A tryptophan on one of the target's helices is the landmark of this site, which also takes in a proline-containing loop and the face of another helix. The target is an actinomycete methylated-DNA--protein-cysteine methyltransferase, and the binder is a nanobody, numbered sequentially rather than by an antibody scheme. All structures here are models, and the effects on binding are computed estimates that no experiment has checked.

Target sequence: MTQLDTAPARLSPAEPSVAEPPAASAVARLTTASPLGRIVVEGDGSAITRLEIERAGALSTDGLPDAPDDLTRRAVDQLGEYFSGSRHDIDVPVRLTGTRFQRAIWEGLRAIPFGATRSYGELGRDTGRATAGRAVGGAVGANPVPLIVPCHRVLASDQRITGYSAGDGVPTKVWLLDHEGIAHR

Starting nanobody: QVQLQESGGGLVQAGGSLRLSCAASGSIRVFVNTDWDRQAPGKQRELVATITGLGITKYADSVKGRFTISRDNAKNTVYLQMNSLKPEDTAVYYCNALKWLGVAGTKRYWGQGTQVTVSS

In silico complex, binder last:
């Protein structure tokens, strides 16, 4: 029994029946529902390269067909397990394109376990970036693969939420922190 | 595997109020959405109100301003507060929730329904 919503019919979840096959360099894409709204996951065949959580009901990929592969399906299945509480780590390869500084920060994010946090200052120091305080926040916000690269696990040193660039912003981050049992202000 | 149990239905005079409750057997925080639908005799089931995992609400035009959907995550319960009730609100009201199952898609779970009867 399909859900009925006042929004237009749309979500033929997960299955393009006539999508063109991806070329070797083409983007694999899978769009799915979640408690945070729709999520689209993209990859290059060997690694996940982008994740977007819908904002105000929209994804940047609206109007594009899904073209899933084994990796995007695996990522979506693991996200489902994460949301259900049966999985803490999302174990898929990622490929993060950015400056050397951004990649260092994003690697630092990947080391933060479920239920734990780092401050922006700690993250900077742990990645050898002691003089880059303001820039650390910018790199955290520029994370191309939220959830899998857990930028929601960064708080101010007094445990305050100072922002979130994915999904519907601060409410999305609050949901994730509460899901992981992380105290926040 | 999700069980939903409605309560709070009954007979009420026009202009009155009722609060419906939908108790879930597990955490409601992880649902994609939870909806109240209704079905009047001889009519198709219609969506009345929805609340998303982030707490965003939407309403059918026929109930906007009179009905409020809300939730209490600690009690795993979703509510429908119905004010200024009219005879045309008479229906069986169904709680239903959408759970995401990953690549397998989504599954919607339904309660058994609770009768609301509004007399003139």

In the starting model, the nanobody's Arg29 in CDR1 and Leu54 in CDR2 both meet that tryptophan, Trp175. From CDR3, Trp100 lies across the target's Thr32 to Ser34 and the helix bearing Gly80, while Val103 rests on Arg73, Val76 and Asp77 of the same helix. Every mutation is made in the nanobody, on the best design so far, called the working design.

With G53Y, computed binding goes down sharply. Gly53 in CDR2 only grazes the target's Pro35 and Trp175, and with tyrosine there the model finds no reliable placement for the nanobody. The likely reason is that this spot has no room for a side chain.

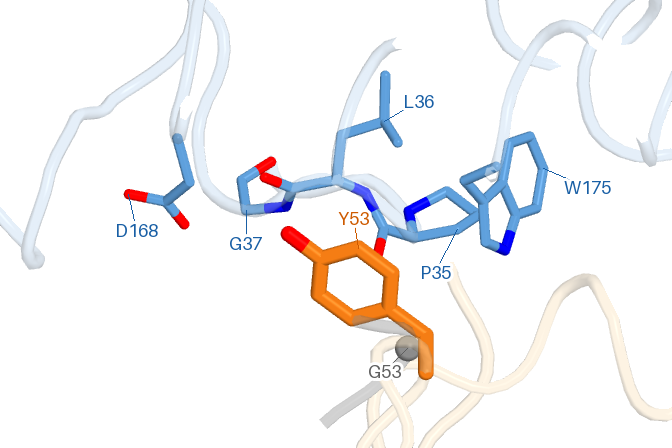
G53Y near the target's Pro35, Leu36 and Trp175, with the old residue in gray, the new one in orange and target residues in blue. The close-ups each come from a single predicted structure, whose polar contacts are dashed; the text follows the consensus of the predictions, so the two can differ.

R29D+V30I+F31I comes out far behind in the prediction. Arg29 had hydrogen-bonded to the target's Trp175 and His179, while its two CDR1 neighbors only brushed Pro35, with Val30 also reaching Phe83. The mutant has no dependable pose. Replacing a long positive side chain with a short negative one is a plausible cause, but the three mutations cannot be separated.

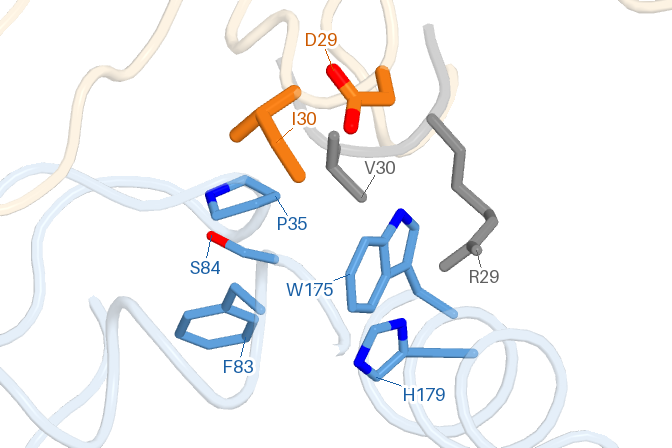
R29D and V30I with the target's Pro35, Phe83, Trp175 and His179.

V30S+W100L+V103R is strongly favored by the calculation and becomes the working design. Leu100 keeps only the target's Ser34 and Gly80 from the tryptophan's broad footprint, and loses its hydrogen bonds to Thr32 and Ala33. Arg103 merely skims Asp77, and Ser30 adds a light touch on Trp175. The nanobody shifts, however, and its Leu54 gains a backbone-to-backbone hydrogen bond with the target's Pro35. Smaller side chains at 30 and 100 may let it seat better, though no single mutation can claim the gain.

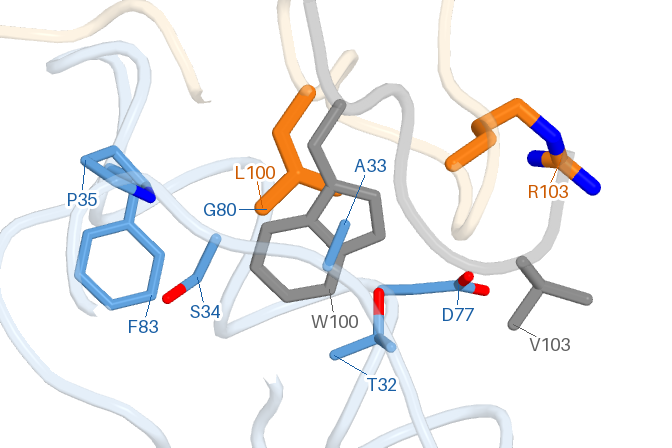
W100L and V103R beside the target's Thr32 to Pro35, Asp77, Gly80 and Phe83.

R29F makes the modelled interaction weaker. Like arginine, phenylalanine lies against the target's Trp175, Asp178 and His179, and the hydrogen bond from its own backbone survives. The ring cannot replace the bond that the arginine side chain makes to the backbone of Trp175, which probably outweighs a new contact between the nanobody's Leu100 and the target's Phe83.

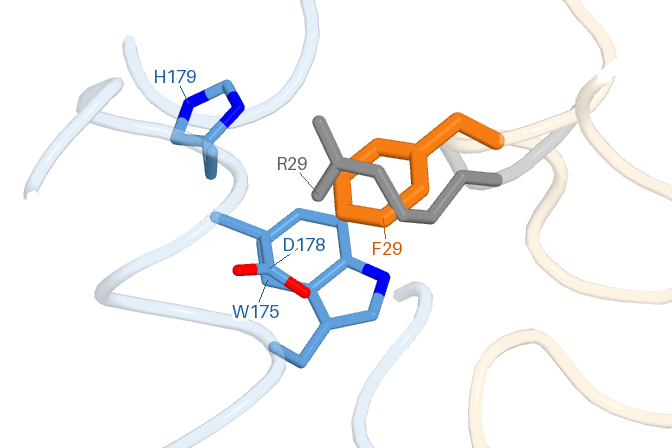
R29F against the target's Trp175, Asp178 and His179.

S30D brings a large drop in computed binding. Ser30 sits lightly against the target's Pro35, Phe83 and Trp175, whereas aspartate trades Trp175 for Ser84. The pose moves, and the nanobody's Leu54 loses its backbone bond to Pro35. A carboxylate is presumably costly to bring among these largely nonpolar neighbors.

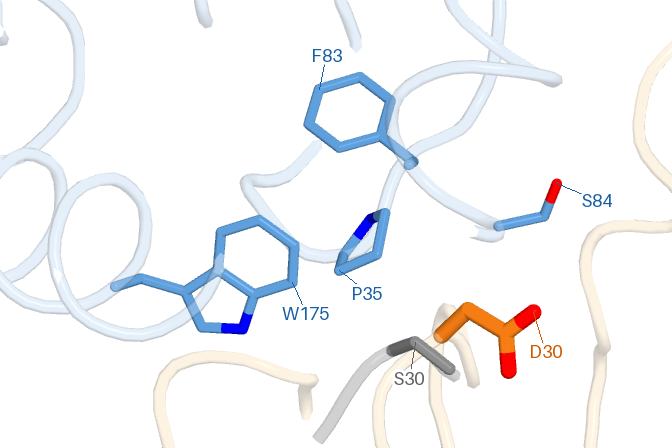
S30D among the target's Pro35, Phe83, Ser84 and Trp175.

The calculation heavily disfavors L54G+L100F+G102Y. It removes the CDR2 leucine side chain that rests on the target's Leu36 and Trp175, and adds rings at two CDR3 positions next to the target's Gly80. No convincing complex results, and either lost packing or added bulk could be responsible.

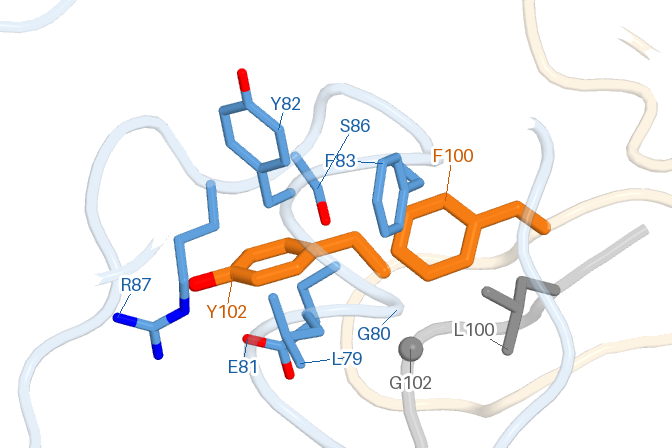
L100F and G102Y, overlaid on the working design's pose, with the target's Leu79 to Phe83.

G53D falls far behind in the prediction. The glycine's faint contact with the target's Pro35 and Trp175 again gives way to an unsettled pose. Aspartate is much smaller than tyrosine, so the gap may be very tight, or the loop may need a backbone shape that only glycine adopts easily.

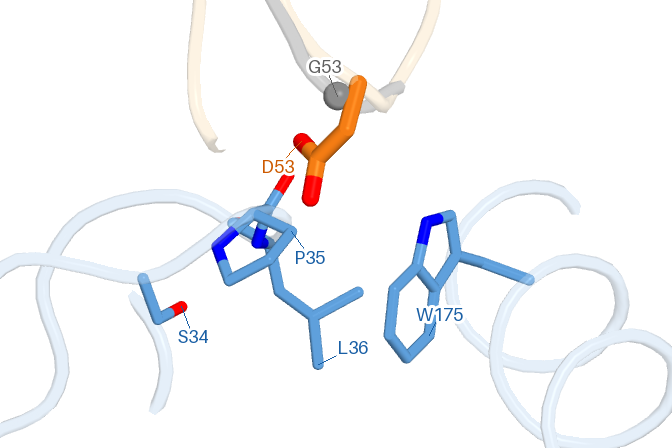
G53D, placed on the working design's pose, near the target's Ser34, Pro35, Leu36 and Trp175.

For R29K+G53V+A104Q, the modelled interaction gets much weaker. Lysine keeps the charge of Arg29 but lacks the flat, hydrogen-bonding tip it holds by the target's Trp175, and Ala104 in CDR3 had no lasting contact to lose. The model cannot place this mutant with confidence. Given the other results at position 53, the valine alone might explain that.

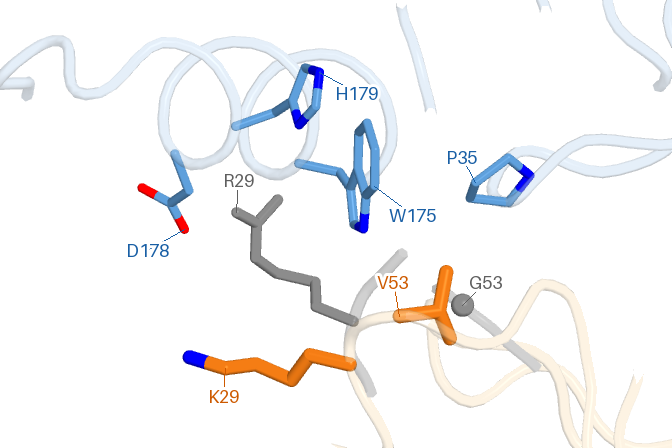
R29K and G53V with the target's Pro35, Trp175, Asp178 and His179.

A104Y leaves computed binding essentially unchanged and is not kept. Neither alanine nor tyrosine makes a persistent contact with the target, so the position seems to accept a ring without gaining from it.

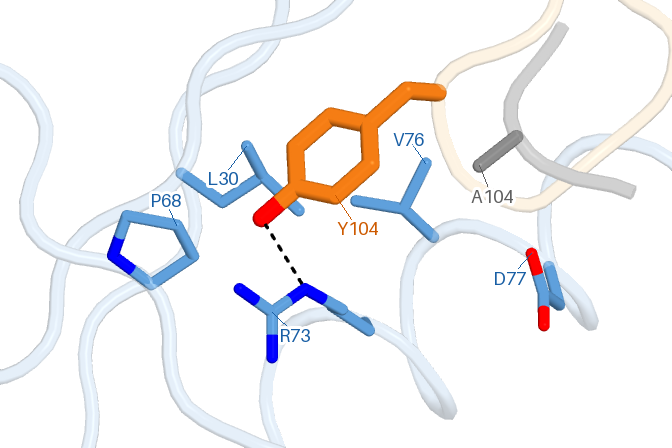
A104Y with the target's Arg73, Val76 and Asp77 nearby.

R103V comes out ahead in the prediction and joins the working design. Arginine only skimmed the target's Asp77, despite their opposite charges. With the starting valine restored, the pose adjusts, the side chain nestles against Arg73, Val76 and Asp77, and its backbone hydrogen-bonds to Asp77. A compact nonpolar group appears to suit this helix face, which suggests that the earlier gain came from V30S, W100L or both. In this pose the nanobody's Arg29 also forms a salt bridge with the target's Asp178.

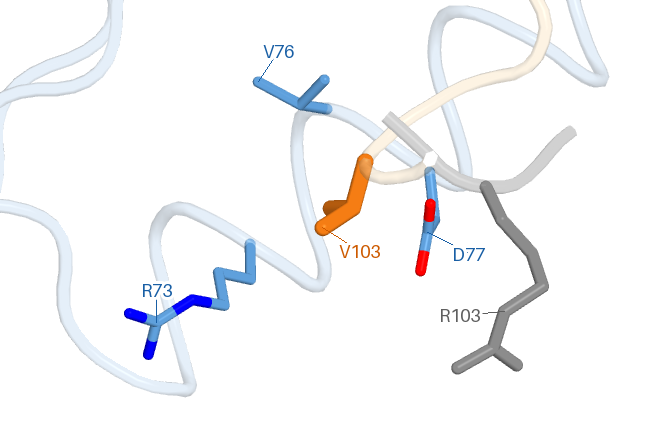
R103V at the target's Arg73, Val76 and Asp77, with the preceding design overlaid on the mutant's pose.

Computed binding goes down steeply with R29S+D35S+Y59I, and no trustworthy pose emerges. Serine can neither cover the target's Trp175 nor form a salt bridge with Asp178 as arginine does. The nanobody's Asp35 and Tyr59 have no regular contact with the target, but changing them could still disturb its loops.

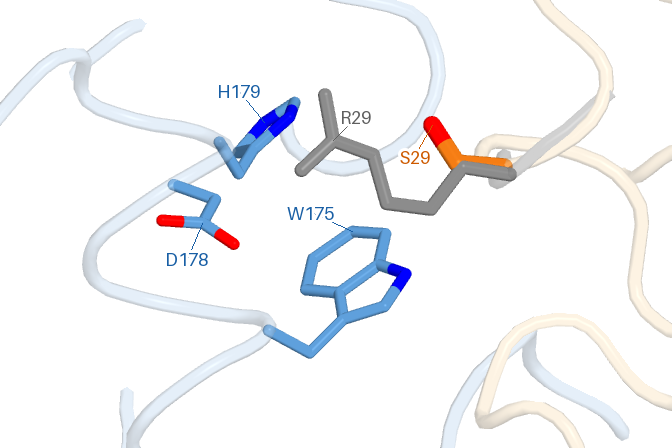
R29S, set on the working design's pose, facing the target's Trp175, Asp178 and His179.

G53F is strongly disfavored by the calculation. A purely nonpolar ring might seem a match for the target's Pro35 and Trp175, which the glycine lightly touches, yet the model again settles on no clear complex. This points to space or backbone shape, more than polarity, as the constraint.

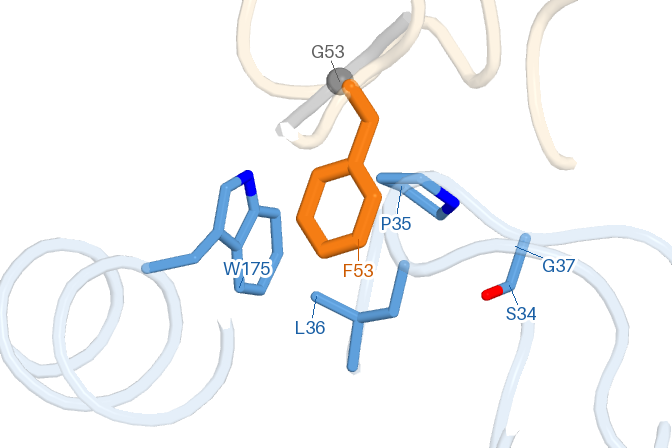
G53F, superimposed on the working design's pose, beside the target's Ser34 to Gly37 and Trp175.

The modelled interaction is far weaker with I56G+N96S+G102W. Position 56 in CDR2 loses its slight contact with the target's Asp168, position 102 loses its own with Val76 and Asp77, and position 96 stays out of contact. As the nanobody moves, its Leu54 gives up the bond to Pro35, and its Val103 no longer rests on Arg73 or Val76. The tryptophan may be pushing CDR3 off the helix, though it is not tested alone.

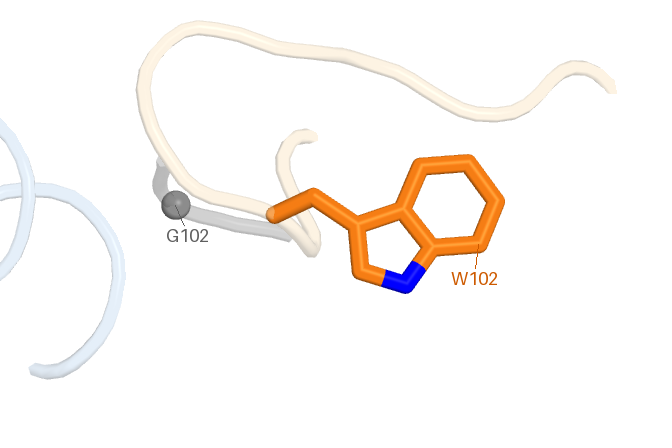
G102W, with the working design overlaid on the mutant's pose and no target residue close enough to draw.

R29Y+F31H+L54M ends up a long way behind in the prediction, with no well-defined pose. It changes both Arg29 and Leu54, which lie against the target's Trp175, as well as Phe31 at the edge of Pro35. Tyrosine cannot supply the salt bridge to Asp178, and flexible methionine may fit Leu36 less snugly, but the share of each mutation is unknown.

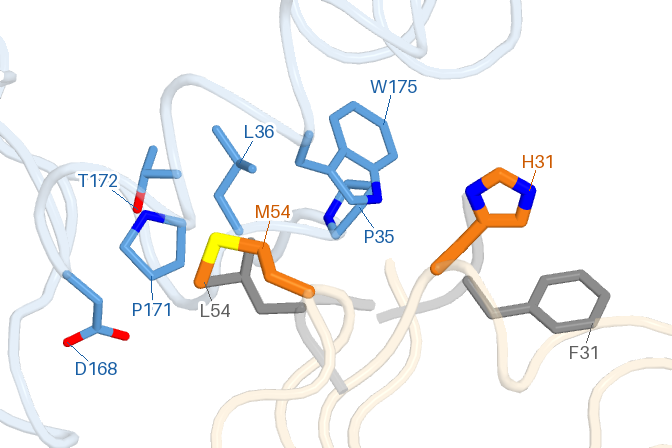
F31H and L54M with the target's Pro35, Leu36, Asp168 and Trp175.

R29K+S30P+A104V sends computed binding far down. The pose shifts, and Lys29 holds none of arginine's contacts with the target's Trp175 and Asp178. Pro30 still grazes Pro35 and Phe83 but not Trp175, and Val104 edges up to Val76 as the nanobody's Val103 loses its packing there. Charge alone may be insufficient at position 29, or the proline may distort CDR1.

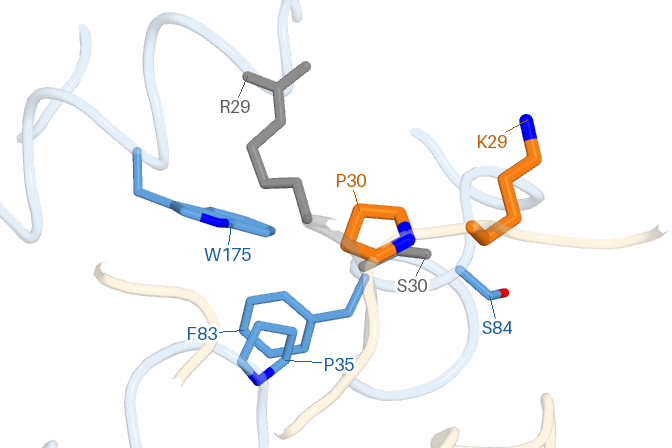
R29K and S30P near the target's Pro35, Phe83, Ser84 and Trp175, with the working design overlaid on the mutant's pose.

The best design overall is the starting nanobody with V30S+W100L. It comes out far ahead of the start in the prediction, and its interface is modelled with confidence.

Final nanobody: QVQLQESGGGLVQAGGSLRLSCAASGSIRSFVNTDWDRQAPGKQRELVATITGLGITKYADSVKGRFTISRDNAKNTVYLQMNSLKPEDTAVYYCNALKLLGVAGTKRYWGQGTQVTVSS

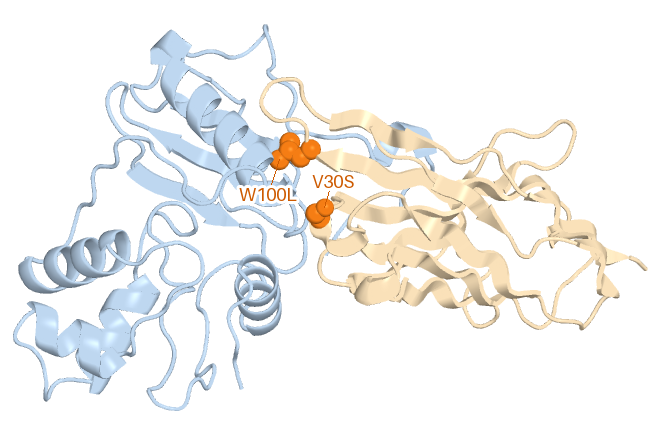
The whole final complex, with the target in pale blue, the nanobody in pale orange and the side chains that differ from the start as orange spheres.

The predictions favor a binder that holds the target's Trp175 with two residues. One is arginine at 29, which also pairs with Asp178. The other is leucine at 54, which also lies on Leu36 and bonds through its backbone to Pro35, although it is only ever changed alongside other residues. Between the helices, the binder's Val32 rests on the target's Ala33 and Ser34. Along the helix from Arg73 to Gly80, the models prefer modest nonpolar side chains, with valine at binder position 103 and leucine at 100, the latter accompanied by a small, neutral serine at 30. They argue against replacing Gly53 or Arg29, putting a negative charge at 30 or arginine at 103, and, less certainly, adding a bulky ring at 102.